The starting design is an antibody Fv directed at an XRE family transcriptional regulator from Dermacoccus.

Target sequence: MTPIVDEPCAATAGYPQRMPRPSRPQPYALSADWPHAPSSDPAGEAARLLALNLAAAIRGRSARSVEAATGIDHTVIGKILNGKTWADLATITRLENAFDCDLWPTRSQRRNG

Starting design: VH: QVQLVQSGAEVKKPGASVKVSCKASGYYFTLYDIHWVRQAPGQGLEWIGKIIPENGETHFNQKFEDRATLTVDRSTSTVYMELSSLRSEDTAVYYCAKADFKGFNYWGQGTTVTVSS VL: DIQMTQSPSSLSASVGDRVTITCRTSGNIDGDLAWYQQKPGKAPKLLIYNADTLADAVPSRFSGSGSGTDYTLTISSLQPEDFATYYCQHNDDDYATFGGGTKVEIK

Predicted starting complex, target first:
């Protein structure tokens, strides 16, 4: 006897027919005025603060200089700044190491939004 | 929307000084540098210098270093460019521009400075 | 300091023509080069950054290429709104410099 593994902790027989989950909106769509307006979505607010912290870390550097420092394509960095992508853990970690600073907001910082 | 709004046209005599303002809005003012660029009539673009609004640090084209001063008022999100000891050759349109890692992506409308005897 | 030499200083072309403008630098800038378009009485508009990357809302008929000290701006099929002066620019952390400009005129 094996529970249904595709539903952790809630797996039981007789699940209703499921619709595919809609794709996650891009971060900018979770702010009324990206990146200026706080988001009520906790993930959206984290992405907005990440973008602001990244902009501060870049300040004044060229796209070529940022690519050299981070090893990350400048178009990916541009998408993060514009809220057009969700940065993954590997990308965030590489950026923090390259700039030697925290970029991902703490839980406390996100709730002040 | 990002906006840079400059002060109005100036007419000056040789030897005077001029101070042009550039008020920024629509973005986090201290996150991006402000550059100054001028263009004499019929001529190309000439970079004057930049200011880092967060701390007031400045960098200049060597040609202007002894005559140009850049300052910032963070409380009004305004930068100022002052050029002293004016000559007729300083007659130009003066632009401020916001820069990020892509380049000078937003420009003020320009301020015409005329230096004539 | 890096010096920027654009050529030609002016050119005449017809709508539909392919136009190529070059920018040569006095030292290797490793692709750290931008292109701007300027129409009379207007502020410059960013077209290309990082030598080959289109700025937002710039039509795909514009392209940039080059490396080291030699860079080009290409307009694949000139449109009436493309008659303007074009500038290359190098910007590093401490300074910026512009090329002398290339005026593209109606033939």
């Amino acid at each position: 006897m094996t529970p249904i593994v595709d539903e952790p902790c809630a797996a039981t027989a007789g699940y209703p027919q499921r619709m595919p989950r809609p794709s996650r909106p891009q971060p900018y769509a979770l702010s009324a005025d990206w990146p200026h307006a706080p988001s009520s979505d906790p993930a959206g607010e984290a992405a907005r603060l990440l973008a602001l912290n990244l902009a501060a870390a870049i300040r004044g550097r060229s796209a070529r200089s940022v690519e050299a420092a981070t090893g990350i394509d400048h178009t990916v960095i541009g998408k993060i700044l514009n809220g057009k992508t969700w940065a993954d853990l590997a990308t965030i970690t590489r950026l923090e190491n390259a700039f030697d600073c925290d970029l991902w907001p703490t839980r406390s910082q996100r709730r002040n939004g | 929307q990002v906006q840079l709004v400059q002060s109005g046209a100036e007419v000056k005599k040789p030897g005077a000084s001029v101070k042009v303002s550039c008020k920024a809005s629509g973005y986090y003012f201290t996150l991006y540098d402000i550059h100054w660029v001028r263009q004499a009539p019929g001529q190309g673009l000439e970079w004057i210098g930049k200011i880092i609004p967060e701390n007031g640090e400045t960098h200049f084209n060597q040609k202007f270093e002894d005559r140009a001063t850049l300052t910032v008022d963070r409380s009004t999100s305004t930068v100022y460019m002052e050029l002293s000891s004016l000559r007729s050759e300083d007659t130009a349109v003066y632009y401020c521009a916001k820069a990020d890692f892509k380049g000078f992506n937003y420009w003020g409308q320009g301020t015409t400075v005329t230096v004539s005897s | 300091d890096i010096q920027m030499t654009q050529s030609p200083s002016s050119l005449s072309a017809s709508v539909g023509d392919r136009v190529t403008i070059t920018c040569r630098t006095s030292g290797n800038i490793d692709g750290d080069l931008a292109w701007y378009q300027q129409k009379p009485g207007k502020a410059p508009k960013l077209l290309i950054y990082n030598a080959d990357t289109l700025a937002d809302a710039v039509p795909s008929r514009f392209s940039g290429s080059g490396s080291g000290t030699d860079y080009t701006l290409t307009i694949s099929s000139l449109q009436p709104e493309d008659f303007a002066t074009y500038y290359c620019q190098h910007n590093d952390d401490d300074y910026a410099t512009f090329g002398g400009g290339t005026k593209v005129e109606i033939k």

All structures and binding effects here are predictions, not measurements, and may be mistaken. Residues are numbered sequentially along each chain; binder residues are marked VH or VL.

At the centre of the interface, VH Phe101 of CDR-H3 lies among target Ile58, Ser62, Ala63, His74, Ile77 and Leu81. On one side, CDR-H1 rests against target His36, Leu52 and Ala56, and VH Asp33 forms a salt bridge with target Arg59. On the other, VL meets target Ser62, Ala63, Arg64 and His74 through packing and hydrogen bonds.

## Mutant 1: VH position 28

VH Tyr28Ile replaces a CDR-H1 ring that lies against target His36 and Leu52. Computed binding is essentially unchanged, and the starting design is retained. Isoleucine keeps only the Leu52 contact, which suggests that a suitably shaped aliphatic group can stand in for the ring.

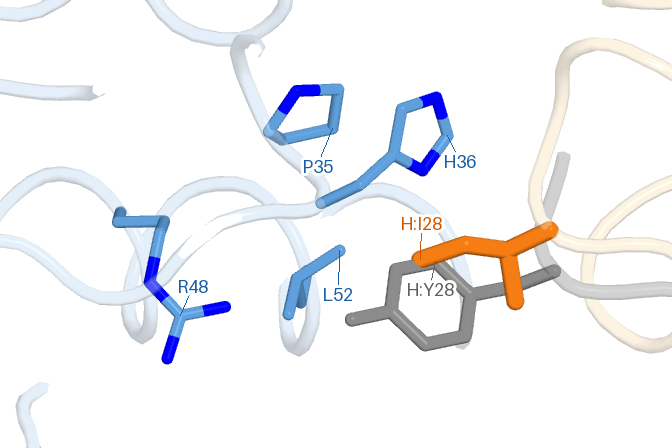
VH Tyr28Ile, with the old side chain gray, the new one orange, and target Pro35, His36, Arg48 and Leu52 blue. Dashes in these pictures mark polar contacts in a single prediction; the text counts only contacts that most of the models share.

## Mutant 2: VH position 101

VH Phe101Trp enlarges the central ring, which sits in a largely hydrophobic pocket. Predicted affinity decreases. Tryptophan preserves a backbone hydrogen bond to target Ala63 but exchanges contact with target Ile77 for Gly78, while VL Asn50 stops packing against target His74. The larger ring probably disturbs the fit.

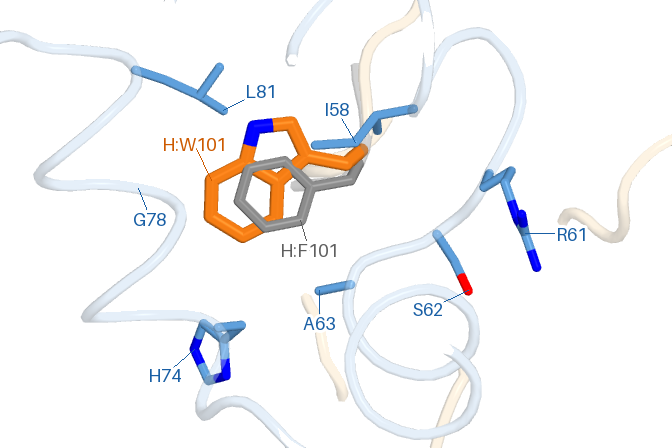
VH Phe101Trp among target Ile58, Ala63, His74, Gly78 and Leu81.

## Mutant 3: VH position 30

VH Thr30Met lengthens a residue that only grazes target Arg59. Computed binding goes down sharply. No reliable bound arrangement emerges, so contacts cannot explain the loss.

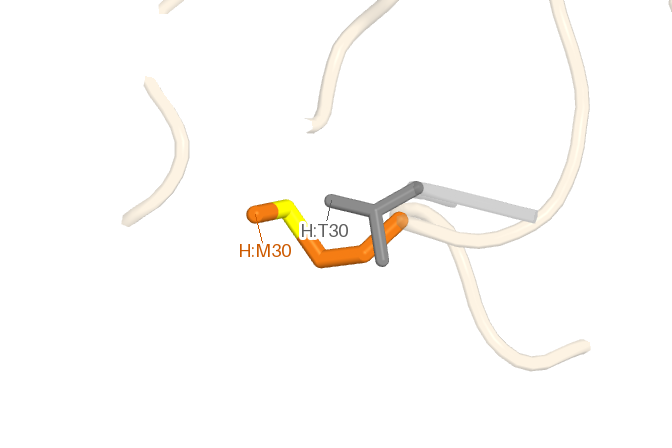
VH Thr30Met, with no target residue near enough to draw.

## Mutant 4: VL position 32

VL Asp32Arg reverses the charge of a CDR-L1 residue that hydrogen-bonds to target Ser62 and leans on target Arg64. The mutant comes out behind in the prediction. Arginine keeps both contacts and adds a hydrogen bond to target Ser65, and further packing appears elsewhere. Placing a positive charge beside Arg64 may outweigh these gains.

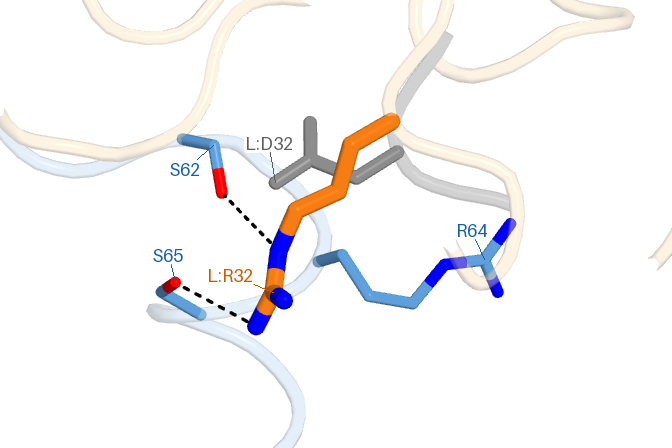
VL Asp32Arg beside target Ser62, Arg64 and Ser65.

## Mutant 5: VL position 30

VL Asp30Tyr alters a residue linked to target Arg64 by a backbone hydrogen bond. Predicted affinity decreases greatly. That bond survives, but the one from VL Asn50 to Arg64 disappears. Losing a negative charge near the arginine is a plausible cause.

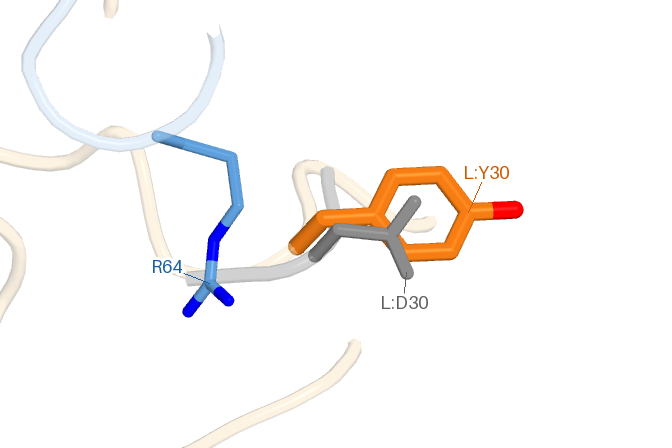
VL Asp30Tyr beside target Arg64.

## Mutant 6: VL position 94

VL Asp94Asn neutralizes a CDR-L3 residue with no persistent target contact. Computed binding goes up, making this the best design so far, and the replacement is carried forward. Asparagine also makes no lasting contact, although VH Tyr28 now reaches target Pro35. The benefit is presumably indirect; the contacts do not establish its cause.

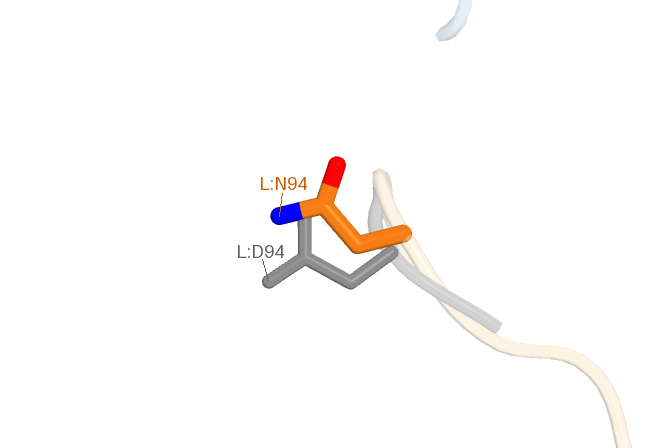
VL Asp94Asn, with no target residue near enough to draw.

## Mutant 7: VL position 53

VL Thr53Asp changes a CDR-L2 residue that both hydrogen-bonds to target His74 and rests against it. The replacement is expected to hurt. Aspartate retains the bond without the packing, and VL Tyr49 loses contact with target Ala63. Close fit seems to matter here alongside polarity.

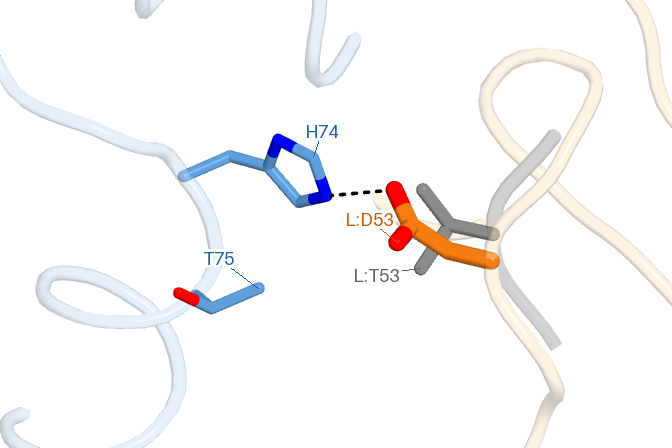
VL Thr53Asp near target His74 and Thr75.

## Mutant 8: VH position 28

VH Tyr28Thr puts a small polar residue in place of the ring now spanning target Pro35, His36 and Leu52. It comes out far behind the best design so far in the prediction. Threonine merely brushes His36 and, unlike isoleucine, apparently offers too little nonpolar surface to cover Leu52.

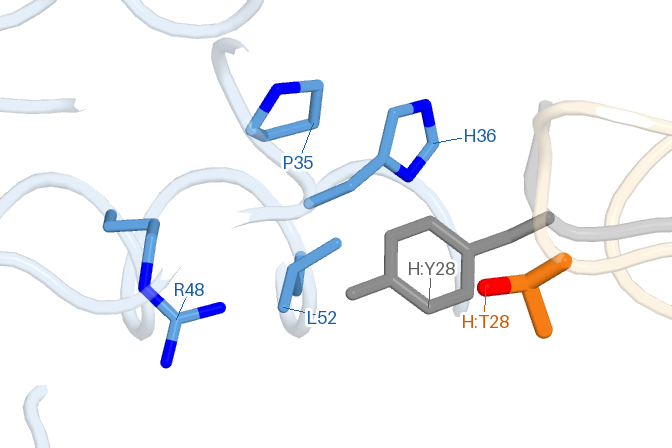
VH Tyr28Thr near target Pro35, His36 and Leu52.

## Mutant 9: VH position 33

VH Asp33Met removes a carboxylate that, in the best design so far, only lightly touches target Arg59 and Gly60. Predicted affinity decreases steeply. The mutant cannot be placed on the target with confidence, but attraction to Arg59 may matter even without a steady salt bridge.

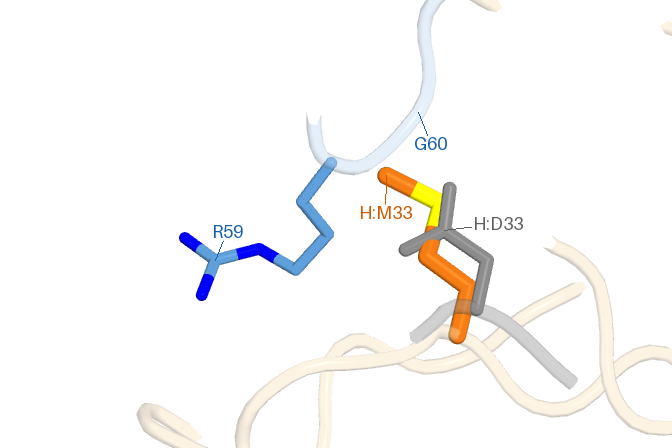
VH Asp33Met near target Arg59 and Gly60.

## Mutant 10: VH position 28

VH Tyr28Pro substitutes proline for the ring covering target Pro35, His36 and Leu52. Computed binding goes down by a wide margin, and the bound geometry is uncertain. Proline restricts the backbone and might distort CDR-H1.

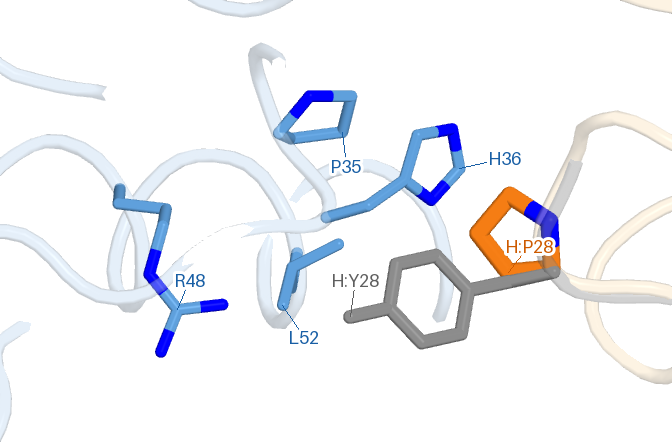
VH Tyr28Pro overlaid on the earlier design's pose, near target Pro35, His36 and Leu52.

## Mutant 11: VH position 28

VH Tyr28Leu offers an aliphatic side chain to the same three target residues. Predicted affinity decreases. Leucine holds target His36 and Leu52 but misses Pro35. Since isoleucine is tolerated in the starting design, either side-chain shape or the Pro35 contact acquired since then may account for the difference.

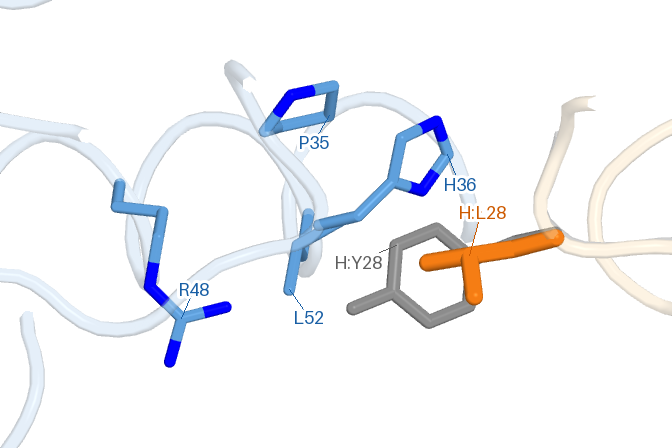
VH Tyr28Leu near target Pro35, His36 and Leu52.

## Mutant 12: VH position 27

VH Tyr27Asp replaces a ring that just skims target His36. The replacement is expected to hurt badly. There is no dependable model of the complex to explain why; perhaps tyrosine supports the shape of the loop.

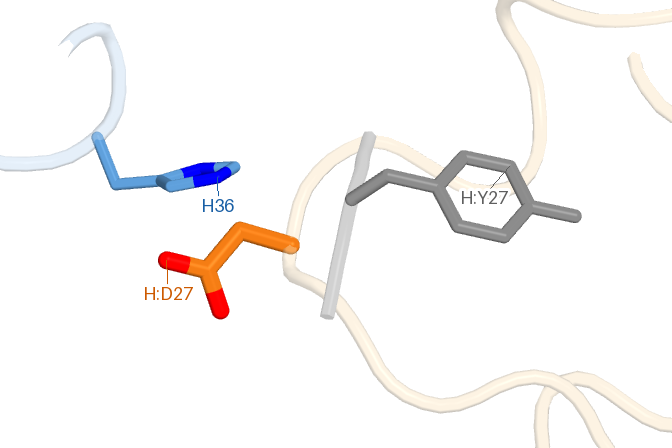
VH Tyr27Asp overlaid on the earlier design's pose, near target His36.

## Mutant 13: VH position 31

VH Leu31Ser shortens the side chain resting on target Ala56. Computed binding goes down substantially. Serine makes only glancing contacts with target Leu52, Ala55, Ala56 and Arg59. New packing by VH Tyr32 and VH Asp33 apparently cannot replace leucine's hydrophobic cover of the helix.

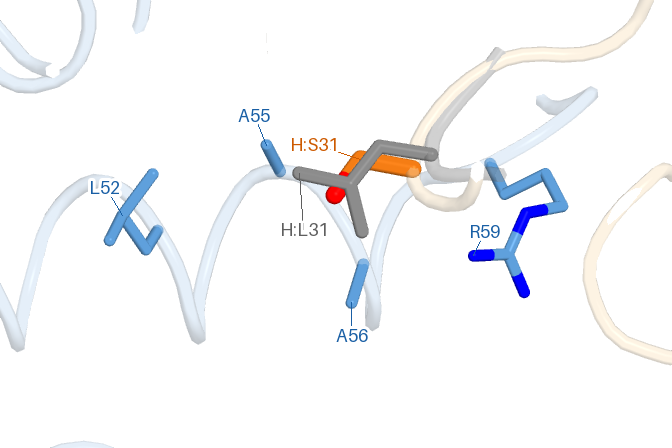
VH Leu31Ser facing target Leu52, Ala55, Ala56 and Arg59.

## Mutant 14: VL position 30

VL Asp30Trp brings a large ring to the position with the backbone hydrogen bond to target Arg64. The mutant comes out far behind in the prediction. Tryptophan keeps the bond and even lies against the arginine. Together with the tyrosine result, this suggests a preference for negative charge, small size or both.

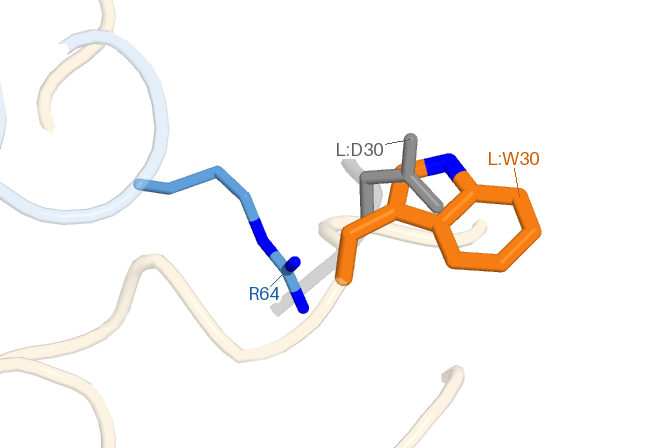
VL Asp30Trp beside target Arg64.

## Mutant 15: VL position 91

VL Asn91Arg places a long, positive side chain at a CDR-L3 position that scarcely reaches target Ser62. Predicted affinity increases, and the replacement joins VL Asp94Asn in the best design so far. Arginine settles against Ser62, and VL Asp93 gains a hydrogen bond to target Ser65. These gains seem to outweigh two costs at target Arg59, which loses a salt bridge with VH Glu54 and now lies near the positive VH Lys50.

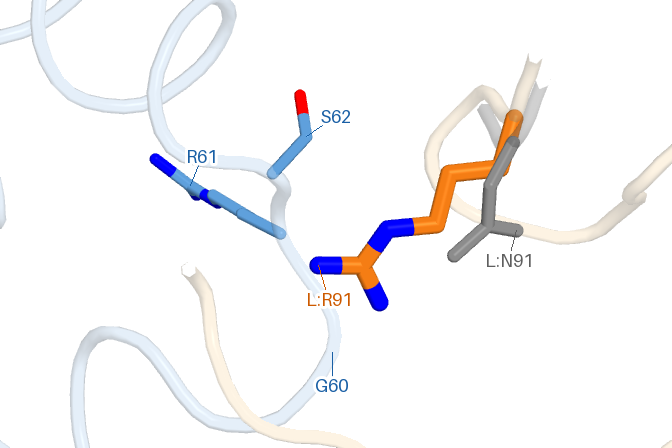
VL Asn91Arg alongside target Gly60, Arg61 and Ser62.

## Mutant 16: VH position 101

VH Phe101Glu introduces a charge where the ring contacts target Ser62, Ala63, His74, Ile77, Gly78 and Leu81. Computed binding goes down. Glutamate retains the backbone hydrogen bond but packs against only target Ile58 and Ala63, and VL Asp93 loses its bond to target Ser65. A carboxylate is probably ill suited to this nonpolar pocket.

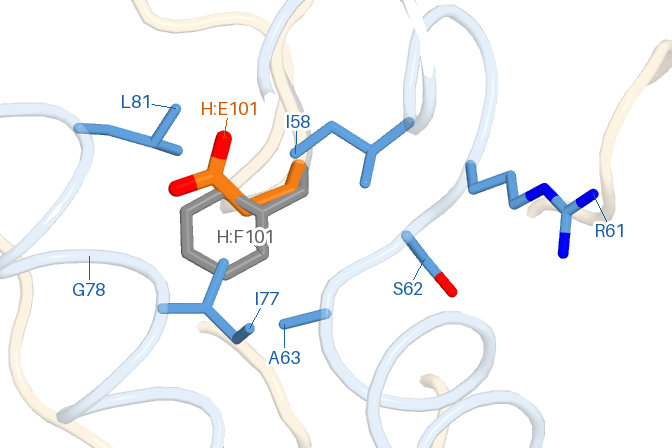
VH Phe101Glu among target Ile58, Ala63, Ile77 and Leu81.

## Mutant 17: VH position 33

VH Asp33Ser removes an acid that forms a salt bridge with target Arg59 in the best design so far. The mutant comes out behind in the prediction. Serine makes no lasting contact, and VH Ile52 no longer rests on Arg59. VH Glu54 regains its salt bridge and VH Lys50 no longer crowds the arginine, apparently without fully compensating. As with methionine, the missing charge is a likely cause.

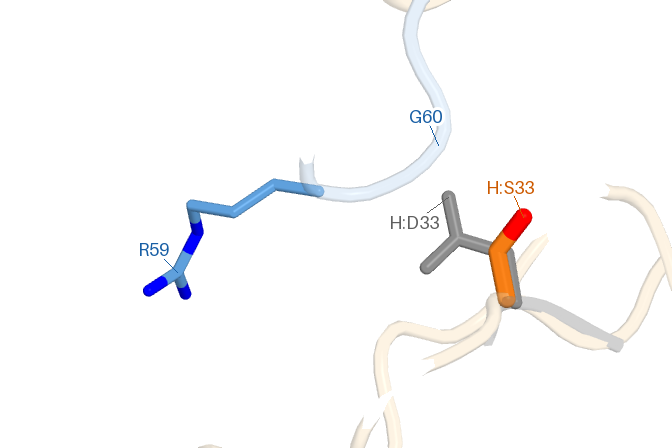
VH Asp33Ser near target Arg59 and Gly60.

## The final design

The best design overall carries VL Asn91Arg/Asp94Asn. It comes out far ahead of the starting design in the prediction, and its interface is modelled with confidence.

Final design: VH: QVQLVQSGAEVKKPGASVKVSCKASGYYFTLYDIHWVRQAPGQGLEWIGKIIPENGETHFNQKFEDRATLTVDRSTSTVYMELSSLRSEDTAVYYCAKADFKGFNYWGQGTTVTVSS VL: DIQMTQSPSSLSASVGDRVTITCRTSGNIDGDLAWYQQKPGKAPKLLIYNADTLADAVPSRFSGSGSGTDYTLTISSLQPEDFATYYCQHRDDNYATFGGGTKVEIK

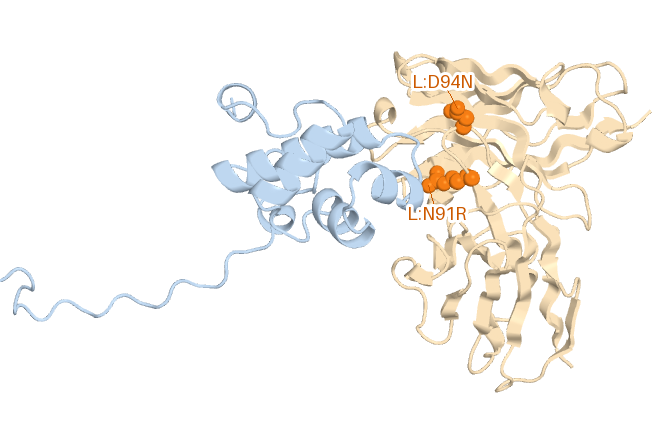
The final complex, with the target pale blue, the binder pale orange and the side chains that differ from the start as orange spheres.

## What the target wants from a binder

The predictions favor hydrophobic anchors flanked by acidic and hydrogen-bonding residues. Phenylalanine at VH 101 suits the central pocket better than tryptophan or glutamate. VH Leu31 covers target Ala56, and VH Tyr28 covers target Leu52, with isoleucine a tolerated alternative in the starting design. Aspartate is preferred at VH 33, facing target Arg59, and at VL 30 and VL 32, near target Arg64. VL Tyr49, Asn50 and Thr53 supply packing and hydrogen bonds around target His74. In CDR-L3, the predictions favor arginine at VL 91, reaching target Ser62, and neutral asparagine at VL 94.

They disfavor removing the aspartates near the target's arginines, putting small polar residues in place of the CDR-H1 anchors, and introducing proline at VH 28. VH Tyr27 and VH Thr30 are also best retained, since the replacement tried at each greatly lowers computed binding although neither makes much contact with the target.